The target is the plasmid replication, integration and excision activator from Nocardia. Its site is a largely hydrophobic patch of strands, bordered by loops and a short helical stretch.

Target sequence: MALKDLRFTVAFNEAFEKGLVLVGEIEPDTEYNQNRNAPARQKVDPVTGLRQWKATATNPAETNPKKSSIQVIFLADVAPVPSTPEVLPGMRSIVLENVTLQPKVTGQGEFKTLGWTVRATGIAGDNSGAKVPAADPGAARPARSDSKAA

Starting design, a 71-residue minibinder: SLAGLSPSEKKAYKKLRDDMDEEMIESVNELAEKLLSEGGITFKELIAKAERRVAEGNAKFQVKKAEFLAN

All structures and binding outcomes here were computed, not measured. Two binder helices formed the starting interface. The first lay across target Leu6, Phe8, Pro103, Val105 and Lys112, while the second ran past target Trp116 and Leu114 to the loop carrying Glu110.

## Candidate 1: Ile47→Glu

As far as predicted binding went, Ile47→Glu in the second helix was beneficial. Both side chains rested against target Trp116, and binder Phe43 lost its contact with target Glu14, so the contacts don't explain the gain. The position may be exposed enough to prefer a polar tip. Glu47 was carried forward.

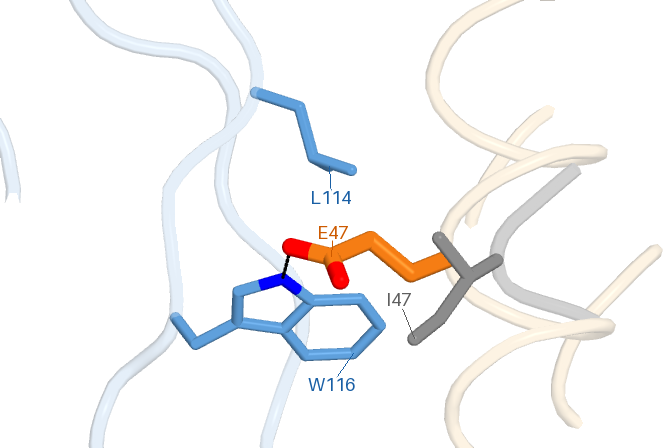
Ile47→Glu beside target Leu114 and Trp116, with the old side chain gray, the new one orange and target residues blue. These views use one predicted model apiece and draw its polar contacts as dashes; the text follows the consensus of the predictions, so the two can differ.

## Candidate 2: Val28→Ser

Swapped into the best design so far, Val28→Ser severely impaired modelled binding. Valine, in the first helix, had sat against target Pro103, whereas the serine variant could not be placed reliably on the target. A small hydroxyl side chain is probably a poor partner for proline's nonpolar ring. Val28 stayed.

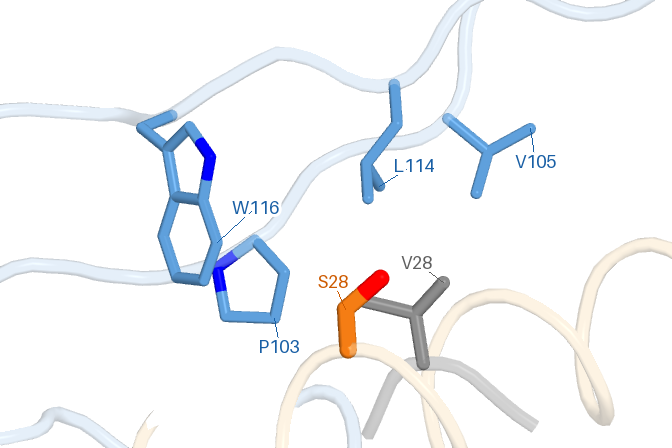
Val28→Ser with target Pro103, Val105, Leu114 and Trp116.

## Candidate 3: Asn58→Gln

Asn58→Gln was predicted to be neutral for binding. This second-helix amide still hydrogen-bonded to the backbone of target Lys112, while its packing shifted from target Phe111 to Lys112. The preserved bond may explain why the extra length mattered little. Asn58 was retained.

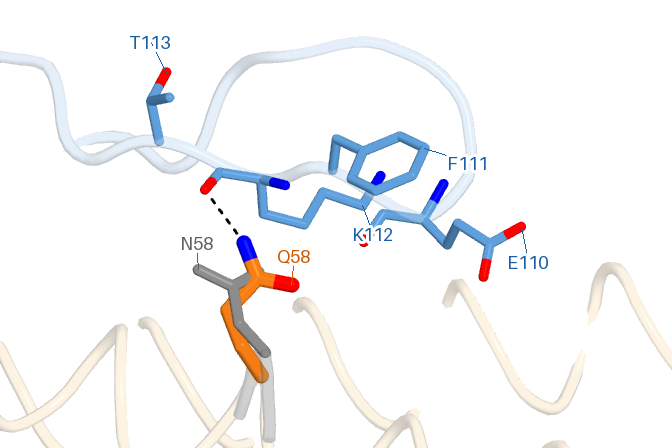
Asn58→Gln near target Glu110, Phe111, Lys112 and Thr113.

## Candidate 4: Ile25→Gln

The computed consequence of Ile25→Gln was strengthened binding. Isoleucine had simply leaned on target Val105 from the first helix. Glutamine kept that contact, added target Lys104 and hydrogen-bonded to the backbone of Pro103 and Val105. An amide can both donate and accept hydrogen bonds, which probably suits the exposed backbone of this strand. Gln25 joined Glu47 in the best design so far.

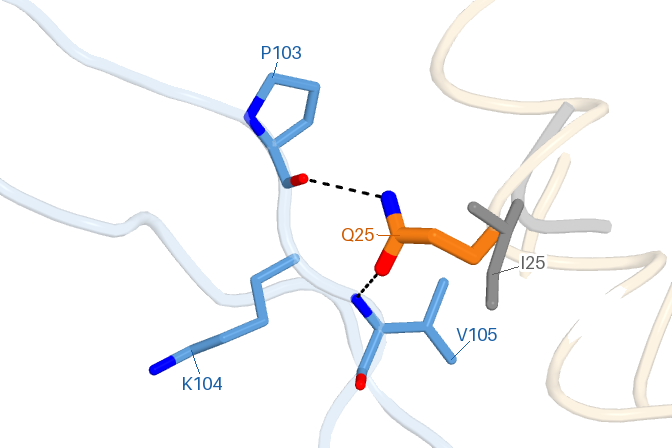
Ile25→Gln alongside target Pro103, Lys104 and Val105.

## Candidate 5: Glu33→Val and Val54→Leu

Together, Glu33→Val and Val54→Leu were predicted to make a looser binder. In the first helix, valine touched target Leu3 and Leu6 just as glutamate had. In the second, leucine kept target Thr113 and Leu114 but traded Lys112 for Val105, and binder Asn58 also stopped packing against Lys112. A poorer fit at that loop is plausible, though neither mutation can be blamed alone. Both were dropped.

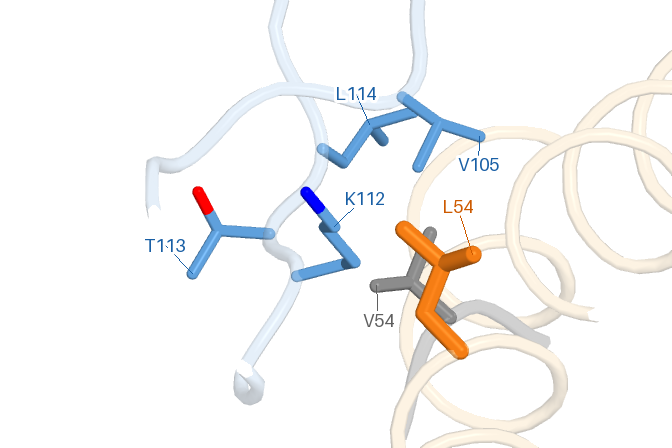
Val54→Leu among target Val105, Lys112, Thr113 and Leu114.

## Candidate 6: Lys65→Thr

For modelled binding, Lys65→Thr was neutral. Lysine, late in the second helix, had formed a salt bridge with target Glu110, while threonine made no lasting contact. Binder Arg17 and Asp21 picked up contacts with target Gln108, which may have compensated, or the bridge may have been worth little. Lys65 remained.

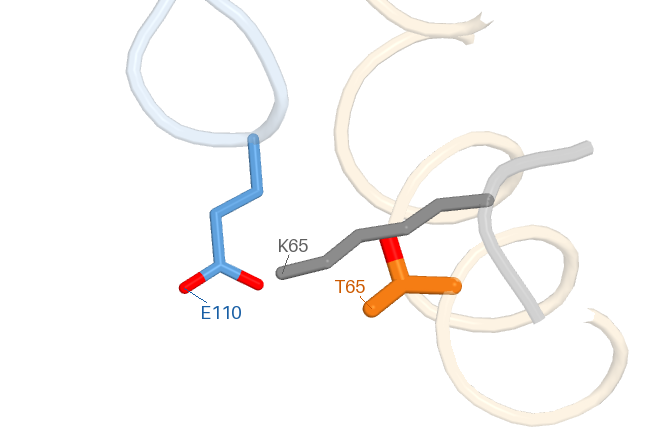
Lys65→Thr with target Glu110.

## Candidate 7: Ala50→Val

Introducing Ala50→Val left predicted binding essentially unaltered. Like alanine, valine reached only target Leu114 from the second helix, although binder Val28 gained a contact with target Val105. The added bulk apparently found little new surface to cover, and it was not kept.

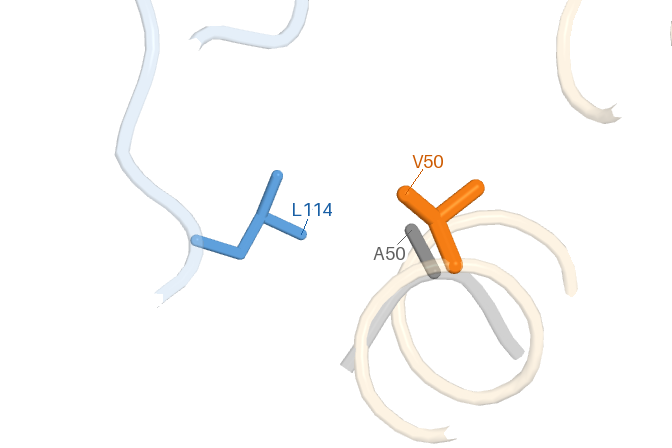
Ala50→Val next to target Leu114.

## Candidate 8: Glu33→Arg

Relative to the best design so far, Glu33→Arg was expected to be neutral for binding. Both residues lay against target Leu3 and Leu6. Tolerance of a charge reversal suggests that these leucines use the side chain's hydrocarbon stem rather than its tip. Glu33 stayed.

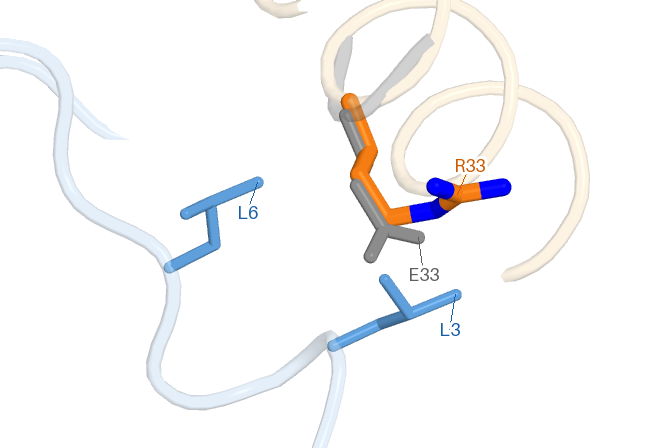
Glu33→Arg beside target Leu3 and Leu6.

## Candidate 9: Asn58→Glu

The predicted result of Asn58→Glu was preserved binding. Glutamate still touched target Phe111 and Lys112 but lost the backbone hydrogen bond to the latter. Binder Met24, Val54 and Phe61 also lost contacts with this loop, while Arg17 gained some, including a bond to the backbone of target Glu110. The original bond therefore seemed dispensable or replaceable. The mutation was not adopted.

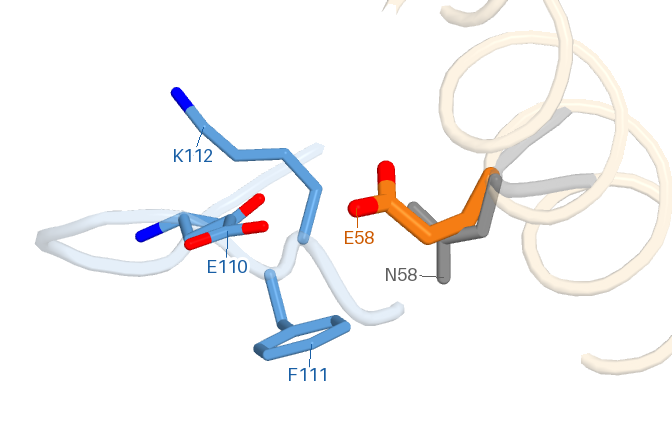
Asn58→Glu with target Glu110, Phe111 and Lys112.

## Candidate 10: Asp21→Gln and Leu36→Ser

Asp21→Gln and Leu36→Ser, both in the first helix, made the modelled binder neither tighter nor looser. Glutamine replaced the salt bridge to target Lys112 with a hydrogen bond and also bonded to the backbone of Val105. Serine only grazed target Phe8, where leucine had covered Leu6 and Phe8. A gain may have offset a loss, or both effects were small. Neither mutation was kept.

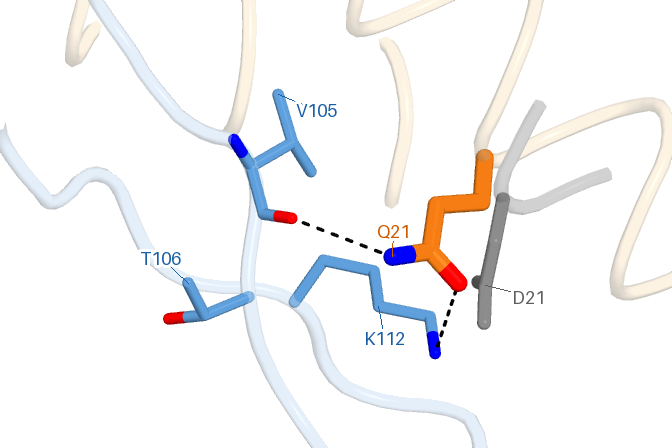
Asp21→Gln near target Val105, Thr106 and Lys112.

## Candidate 11: Glu47→Ile

In terms of computed binding, Glu47→Ile was detrimental. Either residue again lay on target Trp116, and binder Leu36 lost touch with target Leu6. The contacts offer little explanation, but this reversal showed that the preference for glutamate held with Gln25 present. Glu47 remained.

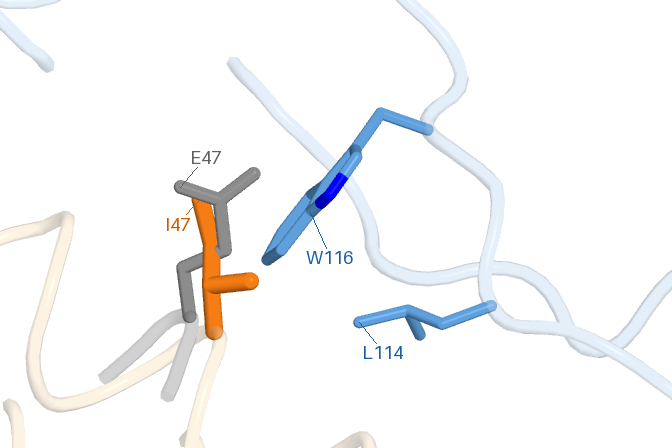
Glu47→Ile beside target Leu114 and Trp116.

## Candidate 12: Asp21→Met and Leu46→Met

Placed in the best design so far, Asp21→Met and Leu46→Met did not appreciably alter predicted binding. Met21 gave up the salt bridge but lay against target Val105 and Lys112, so nonpolar contact may have stood in for charge pairing. Met46, in the second helix, met target Phe8 and Trp116 as leucine had. The pair was set aside.

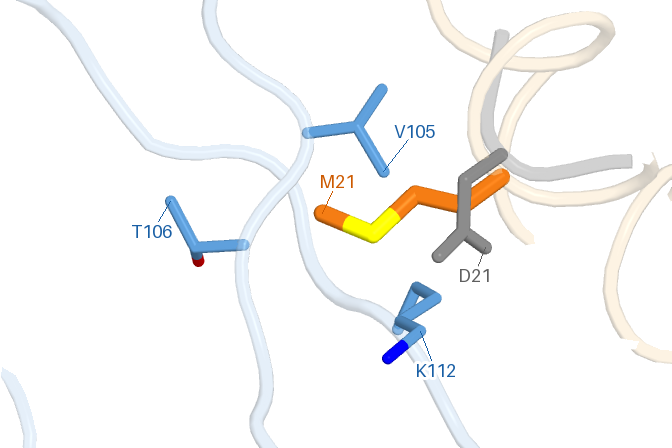
Asp21→Met with target Val105, Thr106 and Lys112.

## Candidate 13: Val54→Met

Val54→Met was computed to be neutral for binding. Methionine kept target Lys112, Thr113 and Leu114 and added Val105. Meanwhile, binder Met24 lost its contact with Val105, and binder Asn58 its packing on Lys112. The longer side chain seemed to redistribute contact rather than add to it. Val54 stayed.

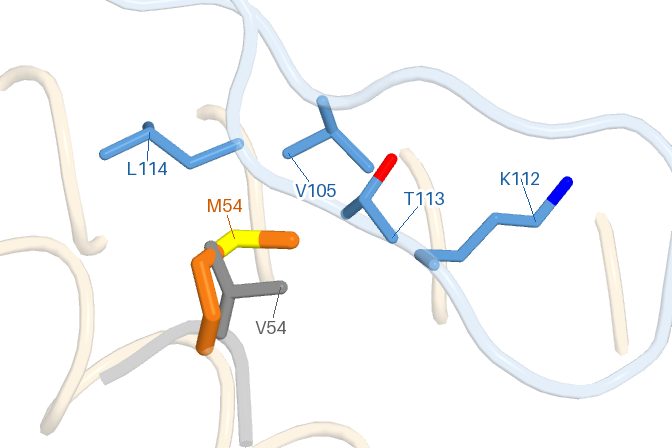
Val54→Met among target Val105, Lys112, Thr113 and Leu114.

## Candidate 14: Met24→Tyr and Ala50→Lys

The modelled consequence of Met24→Tyr with Ala50→Lys was greatly weakened binding. Met24, in the first helix, had contacted target Val105 and Lys112, and Ala50 had faced target Leu114. The variant had no trustworthy bound arrangement to inspect. A rigid ring might crowd the interface, and lysine might bury a charge against nonpolar residues, but their effects could not be separated. Both were discarded.

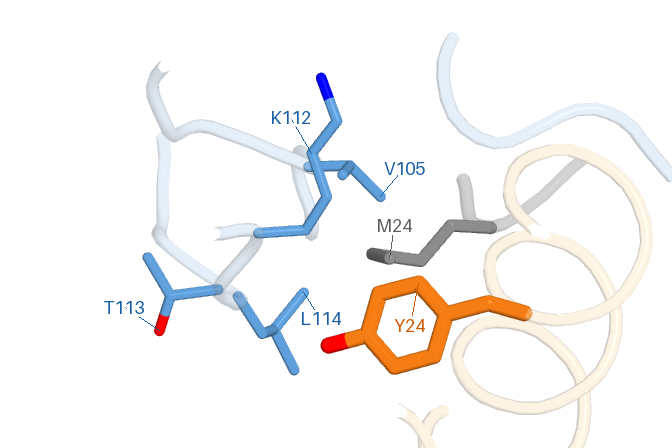
Met24→Tyr with target Val105, Lys112, Thr113 and Leu114.

## Candidate 15: Asp21→Tyr

Asp21→Tyr was expected to make the binder neither tighter nor looser. Tyrosine lost the salt bridge to target Lys112, but rested on Lys112 and Glu110 and hydrogen-bonded to the latter's backbone. As with glutamine and methionine, other contacts apparently substituted for the charge. Asp21 was retained.

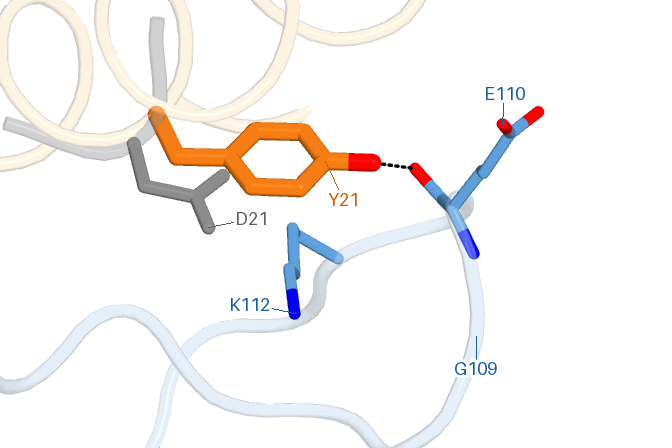
Asp21→Tyr near target Gly109, Glu110 and Lys112.

## Candidate 16: Arg17→Leu and Ala50→Leu

As far as predicted binding went, Arg17→Leu with Ala50→Leu was beneficial. In the first helix, arginine had only brushed target Gly109, whereas leucine settled against Gly109 and Glu110. This also removed a positive charge that had started out near target Lys112. Leu50 extended beyond target Leu114 to Pro103 and Trp116, plausibly filling hydrophobic space that alanine and valine could not reach. Binder Tyr13, Met20 and Val28 gained contacts too. Neither mutation was tested alone, and both were kept.

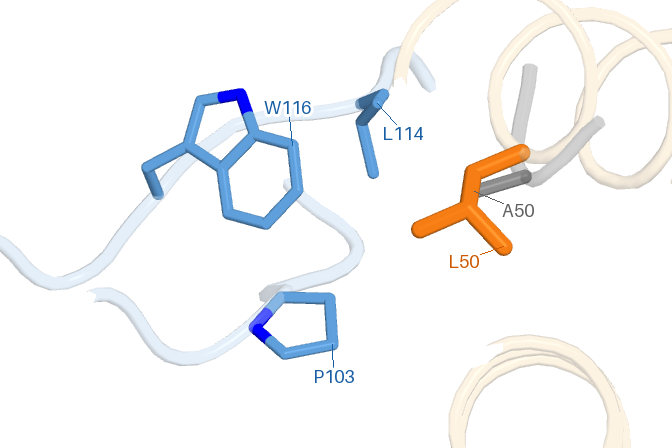
Ala50→Leu with target Pro103, Leu114 and Trp116.

## The overall best design

Candidate 16 was the best overall, carrying Arg17→Leu, Ile25→Gln, Ile47→Glu and Ala50→Leu. Its predicted binding was far better than the starting design's.

Final sequence: SLAGLSPSEKKAYKKLLDDMDEEMQESVNELAEKLLSEGGITFKELEAKLERRVAEGNAKFQVKKAEFLAN

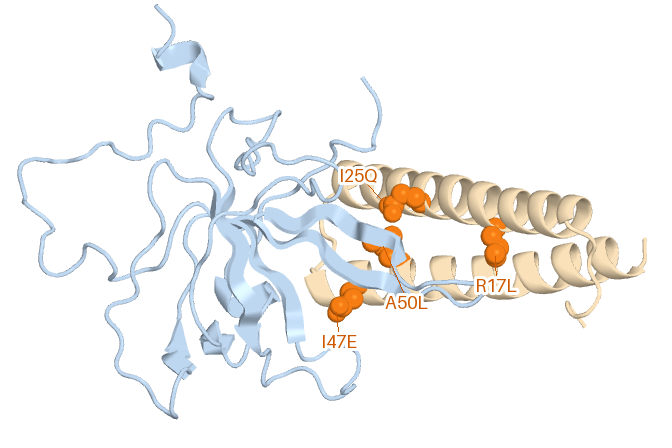
The whole final complex, with the target pale blue, the binder pale orange and side chains that differ from the start as orange spheres.

Against this target, the predictions favored a nonpolar center: binder Met24, Val28, Leu50 and Val54 over the strands bearing target Pro103, Val105, Leu114 and Trp116. Binder Phe43, never varied, and Leu46 extended it toward target Phe8. Around that center, they favored Gln25 bonding to the strand backbone and Glu47, which hydrogen-bonded to target Trp116 in the final model. Leu17 against the target's Gly109 and Glu110 was favored in combination with Leu50.

Binder positions 21, 58 and 65 tolerated the alternatives tried, and position 33 accepted a charge reversal. The predictions argued against a small polar residue at 28, isoleucine at 47, Val33 combined with Leu54, and Tyr24 combined with Lys50.